# Minibinder substitutions at a helical site on a transposase

A surface that mixes exposed tyrosines, aliphatic side chains and arginines poses a chemical problem: a binder must cover the nonpolar patches while leaving nearby polar groups with partners or access to water. The site examined here is on the transposase IS116/IS110/IS902 C-terminal domain-containing protein from Lactobacillales, and the binder has 74 residues.

Target sequence: MTQLIATIRHLTSQIDEIQNRINSILYELDSPITSIAGIGERLGATILAEIKNINNFKNPAQLQAYAGLEPSIYQSGTLDTTGRMVKRGSPYLRYALMLATTCVCRFSPHFQTYLALKRSQGKHYYVAISHAAKKLIRVIFHLLKTNQTFDENKLA

Starting binder: DLSRDEADDMAAFLRGIFPDQFAALKKTPLYKEFLEADDDDDIKRKMRRLMKEFFSGFPGLDADELFDNMMALL

Here is the predicted structure of the unmutated complex.
Amino acid sequence: MTQLIATIRHLTSQIDEIQNRINSILYELDSPITSIAGIGERLGATILAEIKNINNFKNPAQLQAYAGLEPSIYQSGTLDTTGRMVKRGSPYLRYALMLATTCVCRFSPHFQTYLALKRSQGKHYYVAISHAAKKLIRVIFHLLKTNQTFDENKLA
Amino acid sequence: DLSRDEADDMAAFLRGIFPDQFAALKKTPLYKEFLEADDDDDIKRKMRRLMKEFFSGFPGLDADELFDNMMALL
């Protein structure tokens, strides 16, 4: 039995402990965004961790800019004078939202209907998914600000 | 199976959302292999590998799930 095997077992144990701590923190969070069909606990917790505190955002457009879903990634009003990640948006939040958008478009009747509407307007399906992503972030902002659960029957 | 046109649409979508990461990806041997793929099954395999490499810096999220979802929404 080599020192390499002992090191691998130690590193594996550290990874498991970190993941257990993350899962414990995430399980204790009562967040309304997991009420959206397609957003489970792990994905929801990742989104929340990247947002940090919803009260740092005045409106949905600021959260959308922080996610990097706008052509311009800068906000007027000097969100951060030197923060390059804030100015360009968070790639981790963008990836999490892209995954979440594809999940809700598959499993949420509301987002299925929204995607179908965009497709019926002649938009290419990835363009329609991009619109759905922008809508999802507006919904997330609203649910986090109001602490309300998602209503599949509430159109627009 | 994934056609060249569909794969190019996926690549264009990733480029639009993640332009800096996509520029870095274009410099890899895996991207060259993707461009040289010559049948729909090989294109699909190479695109999946490309997305896994593309998102390898974010191990908390499932690039295979993202790829499978994008395929399902085609």

All structures and outcomes are computed predictions, not laboratory measurements. Each step makes substitutions in the binder and compares the result with the current lead, the best design so far. They are carried forward only if predicted binding improves.

## Binder contacts around target Tyr95 and Tyr126

The first step combines M10F and F55L. Binder Met10, in helix 1, rests against target Tyr126, and Phe55, in helix 4, against target Tyr95. The variant is a poorer predicted binder. Phe10 finds no consistent partner, and Leu55 only grazes target Leu99. Both tyrosine contacts are lost, but their separate costs are unknown.

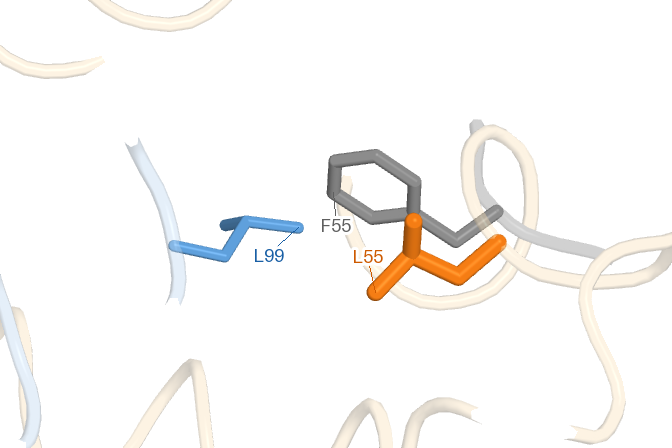
F55L near target Leu99, with the old binder overlaid on the new pose; in the close-ups, old side chains are gray, new ones orange and target residues blue. Only one of the repeated predictions is pictured each time, with dashes for its possible hydrogen bonds; the description keeps to bonds found in a majority of the models.

Next come I17V and N69F. Ile17, in helix 1, touches target Arg94 and forms a backbone hydrogen bond with it, while Asn69, in helix 5, hydrogen-bonds to target Thr102 and Arg106. Predicted binding is greatly reduced. The binder moves, bringing Val17 to target Arg42, Leu43 and Thr46, and Phe69 to target Met98 and Ile129. A phenyl ring cannot replace the amide's hydrogen bonds, though either substitution could drive the loss.

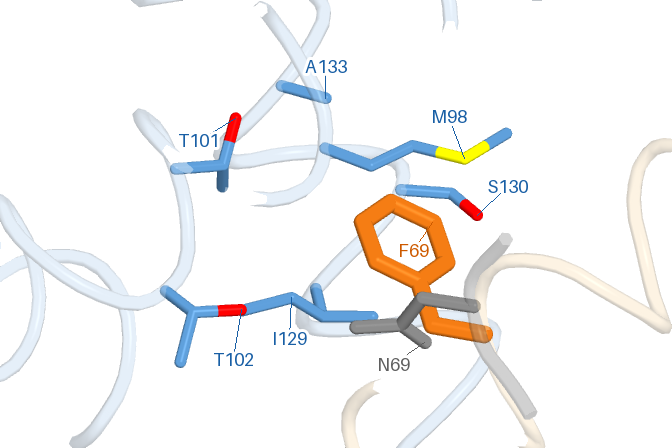
N69F near target Met98, Thr102 and Ile129, with the old binder overlaid on the new pose.

F55W and L61V alter two binder residues that touch target Tyr95; Leu61, in a loop, also reaches target Ala96. The pair is predicted to weaken binding severely. In an altered pose, Trp55 adds target Met98, while Val61 keeps Tyr95 but loses Ala96. The larger ring, the shorter branch or both may spoil the fit.

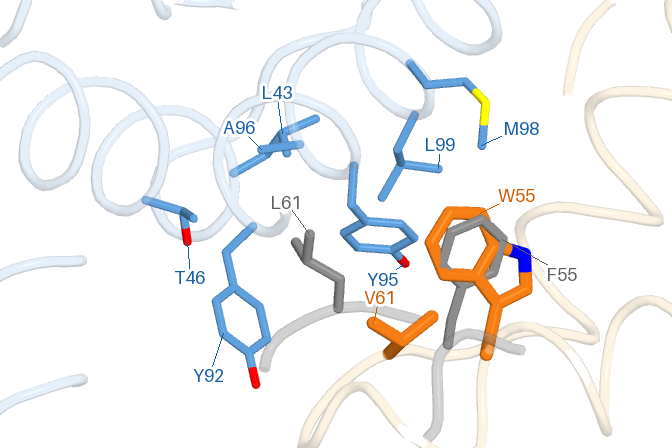
F55W and L61V near target Tyr95, Ala96 and Met98.

F18V changes a loop residue that lies against target Pro91, Arg94 and Tyr95. This design is predicted to bind far more weakly. The binder is displaced, and Val18 keeps only a marginal contact with Arg94. Valine probably lacks the reach and broad face needed to span this patch.

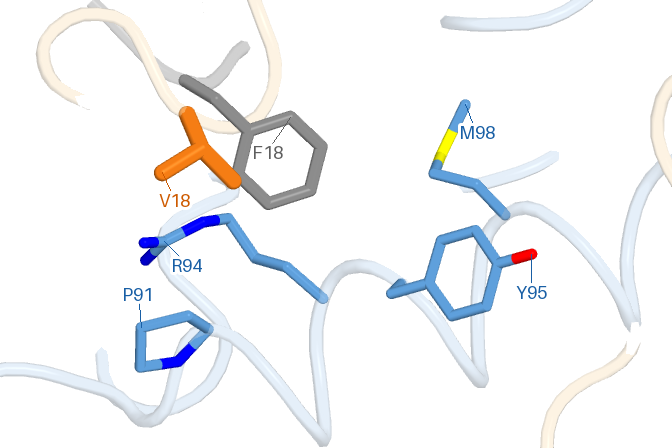
F18V beside target Pro91, Arg94 and Tyr95.

The following step pairs F13R with F58M. Phe13, in helix 1, contacts target Met98 and Tyr126, and the loop residue Phe58 contacts target Tyr92 and Tyr95. The result is a much poorer predicted binder, with no reliable placement on the target. Putting a charge against a nonpolar patch and removing both rings are plausible causes that this step cannot separate.

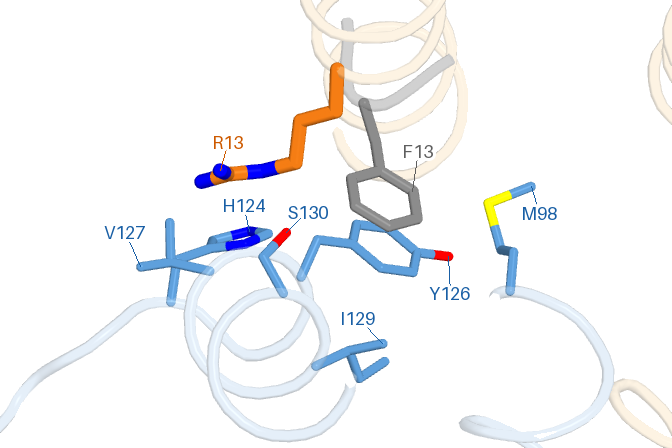
F13R near target Met98 and Tyr126, with the variant overlaid on the earlier pose.

## The binder's first helix and C-terminal region

A12G changes a helix 1 residue with no regular target partner, and L74R changes the terminal leucine, which touches target Tyr125. Predicted binding is improved, and this variant becomes the current lead. Gly12 makes no lasting contact, while Arg74 stays against Tyr125. As the pose adjusts, binder Leu61 reaches target Leu99, Leu73 meets Tyr125, and Met70 forms a backbone hydrogen bond with that tyrosine. Arginine may suit a chain end by offering both a nonpolar stem and a soluble tip, but neither substitution is tested alone.

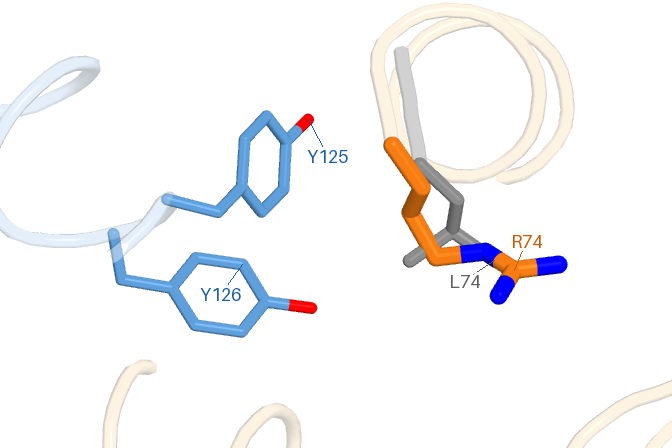
L74R beside target Tyr125 and Tyr126.

L66E replaces a helix 5 leucine nestled among target Tyr95, Leu99 and Thr102. Predicted binding is sharply reduced, and no dependable complex emerges. A carboxylate here would probably shed water without gaining a compensating charge.

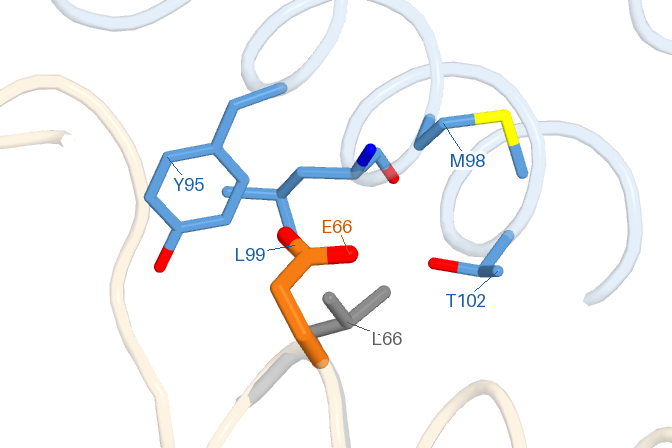
L66E among target Tyr95, Met98, Leu99 and Thr102, with the variant overlaid on the earlier pose.

G16H adds a side chain at a helix 1 position that has no persistent target contact. The variant is predicted to bind more weakly. His16 touches target Tyr92, but the binder sits in a different arrangement, suggesting that the bulky ring fits the previous one poorly.

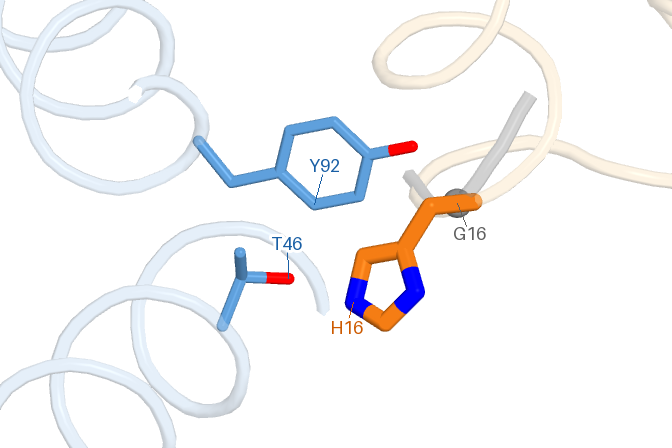
G16H near target Thr46 and Tyr92, with the old binder overlaid on the new pose.

G16H is then combined with L73Q. In the current lead, Gly16 has no partner, while Leu73, in helix 5, touches target Thr102, Cys105, Arg106 and Tyr125. This too is a poorer predicted binder. The arrangement again differs from the lead's, with His16 at target Tyr92 and Gln73 at target Met98. Because G16H alone behaves similarly, the step says little about glutamine.

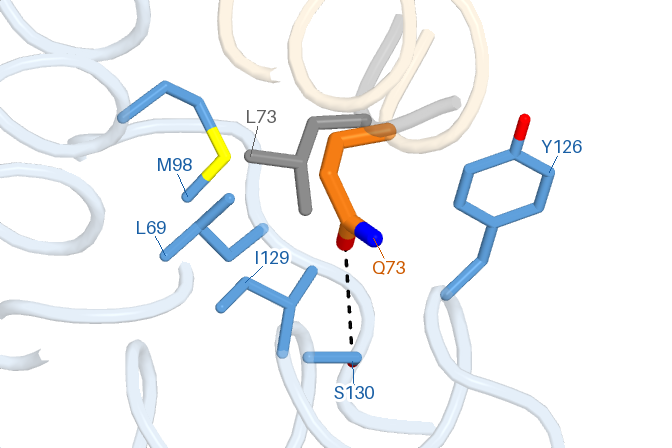
L73Q near target Met98, Tyr126 and Ile129, with the old binder overlaid on the new pose.

D9E lengthens an acidic helix 1 side chain that lies against target Tyr126. Predicted binding is essentially unchanged, so Asp9 stays. Glu9 keeps that contact and hydrogen-bonds to target His124, while binder Arg74 leaves target Tyr125. The gain and loss may offset each other.

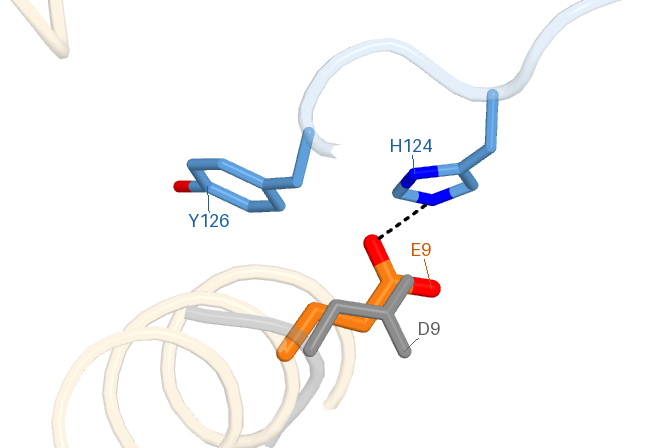
D9E beside target His124 and Tyr126.

## The binder loop facing target Tyr92 and Tyr95, and its neighbors

D62L replaces a loop aspartate that only brushes target Tyr95 and Leu99. The substitution is predicted to weaken binding. Leu62 forms a backbone hydrogen bond with Tyr95, and binder Pro59 gains target Ile18 and Tyr92, but binder Phe13 loses target Ile129. These contacts do not clearly explain the decline.

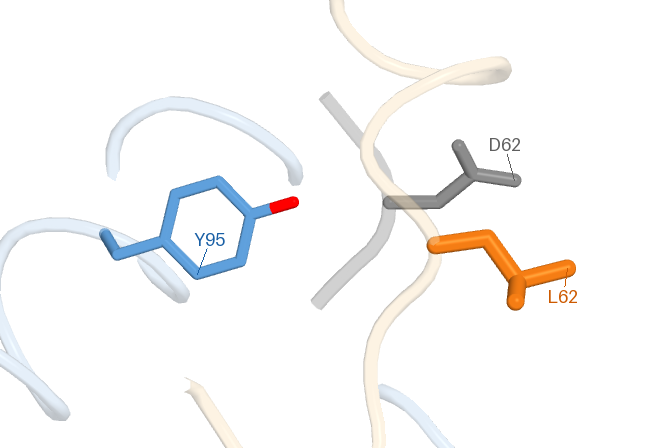
D62L next to target Tyr95.

F58I and A63V follow. In the current lead, Phe58 covers target Pro91, Tyr92 and Tyr95, and Ala63, in helix 5, forms a backbone hydrogen bond with Tyr95. Predicted binding falls steeply. Ile58 retains only Tyr92, and Val63 hardly reaches Tyr95. Binder Ile17 also loses its hydrogen bond to target Arg94, and Leu61 its contact with target Ala96. Either β-branched residue could disturb how this region seats.

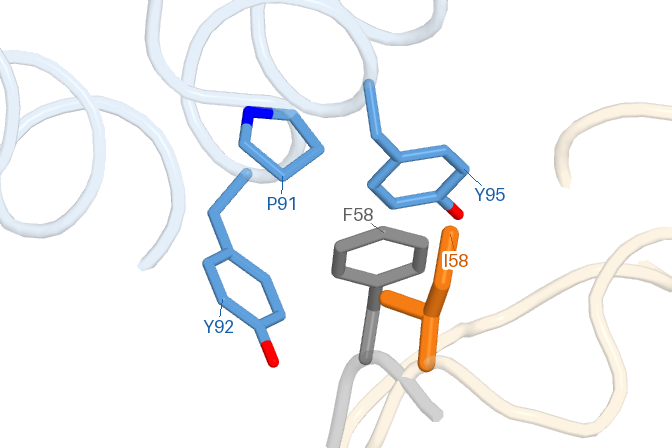
F58I beside target Pro91, Tyr92 and Tyr95.

G16A adds a methyl group to the partnerless glycine in helix 1. Predicted binding stays about the same, and the lead keeps Gly16. Ala16 likewise remains clear of the target, so the position seems to accommodate a small side chain more readily than histidine.

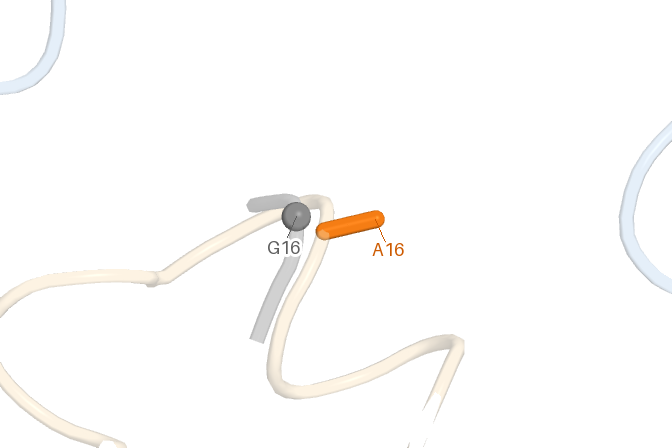
G16A, with no target residue close enough to be drawn.

The next step joins F55E and L66F. Phe55 touches target Tyr95, and Leu66 sits among target Tyr95, Leu99 and Thr102. Predicted binding is little changed, and neither is retained. Glu55 disengages, while Phe66 keeps the leucine's partners and adds target Met98. Elsewhere, binder Phe18 loses target Arg94, Leu61 loses Leu99, and Ala63 loses its hydrogen bond to Tyr95. Position 66 apparently accepts another hydrophobic residue, which may compensate for the missing ring at 55.

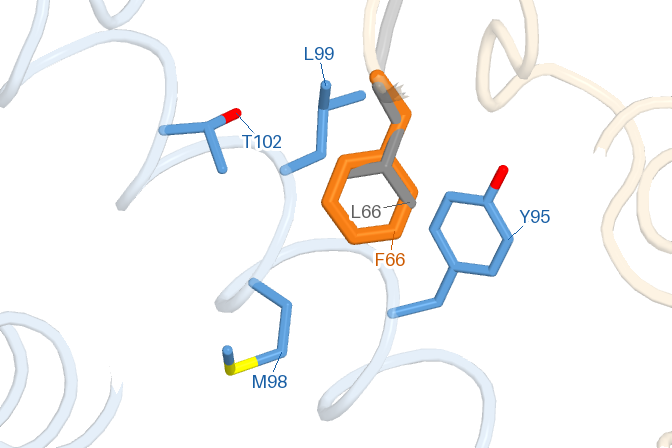
L66F among target Tyr95, Met98, Leu99 and Thr102.

## Binder helices along target Met98 to Arg106

A72S adds a hydroxyl to a helix 5 alanine that touches target Arg106. There is no appreciable change in predicted binding, and Ala72 is kept. Ser72 holds the same contact without a new hydrogen bond, while binder Arg74 loses target Tyr125. The hydroxyl appears to add little.

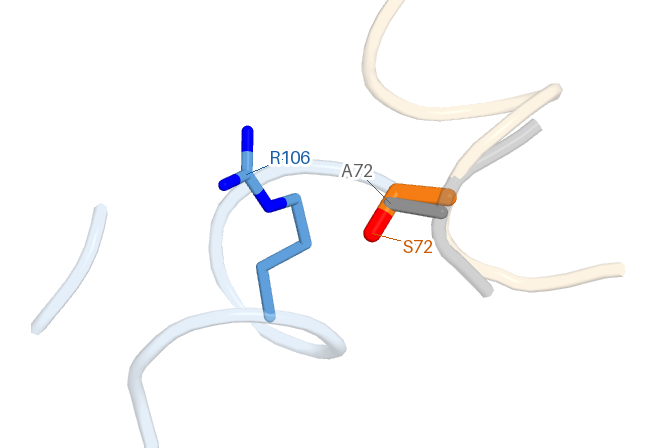
A72S beside target Arg106.

I17F is paired with F58H. Ile17 contacts target Arg94 and Met98, with a backbone hydrogen bond to the former; Phe58 lies against target Pro91, Tyr92 and Tyr95. The variant is predicted to bind more weakly. Phe17 trades Arg94 for target Leu69 and Ala133, and His58 loses Pro91. Binder Asp9, Met10 and Phe13 all part from target Tyr126. The larger residue at 17 may lever helix 1 away, although His58 could also contribute.

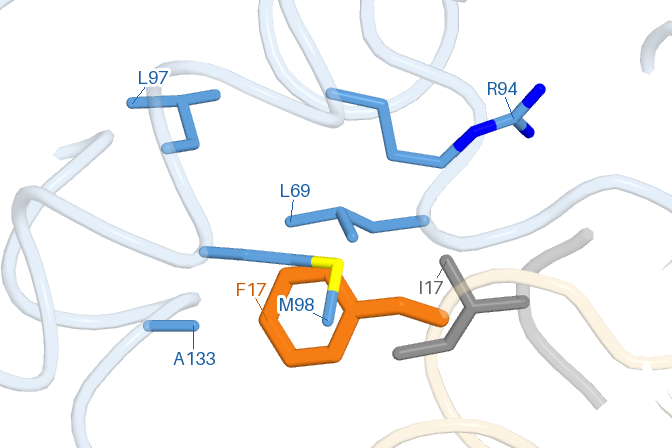
I17F among target Leu69, Arg94, Met98 and Ala133.

N69D converts the binder amide that hydrogen-bonds to target Thr102 and Arg106 into a carboxylate. The design is a far poorer predicted binder and has no trustworthy bound pose. Although aspartate might be expected to pair with arginine, it cannot donate a side-chain hydrogen bond and is costlier to bury. The position probably needs a neutral polar group.

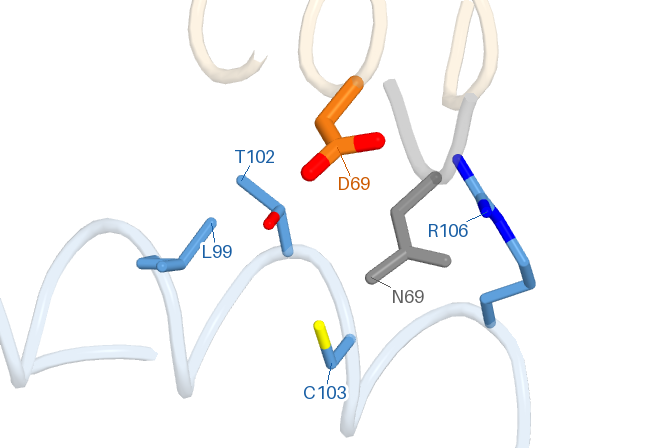
N69D near target Thr102 and Arg106, with the variant overlaid on the earlier pose.

L73Q is now made alone, replacing the leucine that touches target Thr102, Cys105, Arg106 and Tyr125. It is predicted to strengthen binding and is carried forward. Gln73 hydrogen-bonds to the Thr102 backbone and to Tyr125, forms a backbone hydrogen bond with target Arg119, and touches target Leu115. Binder Gln21 gains target Pro91, and Leu61 adds a backbone hydrogen bond with target Tyr95. In exchange, binder Asn69 and Ala72 no longer lie against Arg106, and Met70 loses its hydrogen bond to Tyr125. The amide likely satisfies polar groups that leucine could only cover, a benefit unseen when His16 accompanied it.

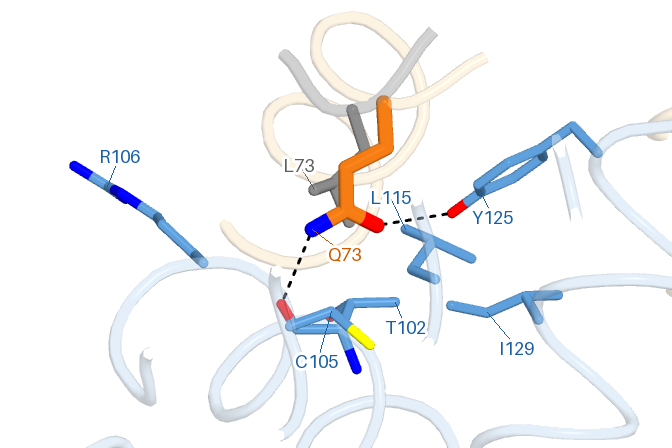
L73Q among target Thr102, Arg106, Leu115 and Tyr125.

## What the site favors

The best design carries A12G, L74R and L73Q. It is predicted to bind far more tightly than the starting binder, and its interface is modelled with confidence.

Best design: DLSRDEADDMAGFLRGIFPDQFAALKKTPLYKEFLEADDDDDIKRKMRRLMKEFFSGFPGLDADELFDNMMAQR

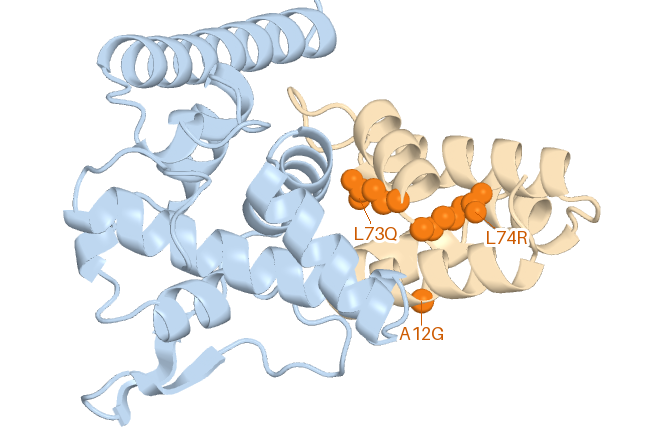
The final complex, with the target pale blue, the binder pale orange and side chains that differ from the start shown as orange spheres.

The predictions favor a nonpolar center over target Tyr95, Met98 and Leu99. Binder position 18 needs a large side chain such as phenylalanine, and position 66 a hydrophobic one. Phe13, Ile17, Phe58 and Leu61 are also worth keeping, although that evidence comes only from paired substitutions.

Toward target Thr102, Arg106 and Tyr125, the predictions favor neutral amides at binder positions 69 and 73. Arg74 is favored in combination with Gly12, while conservative changes at 9 and 72 make little difference. The substitutions to avoid are acids at 66 or 69, valine at 18, leucine at 62 and a bulky residue such as histidine at 16.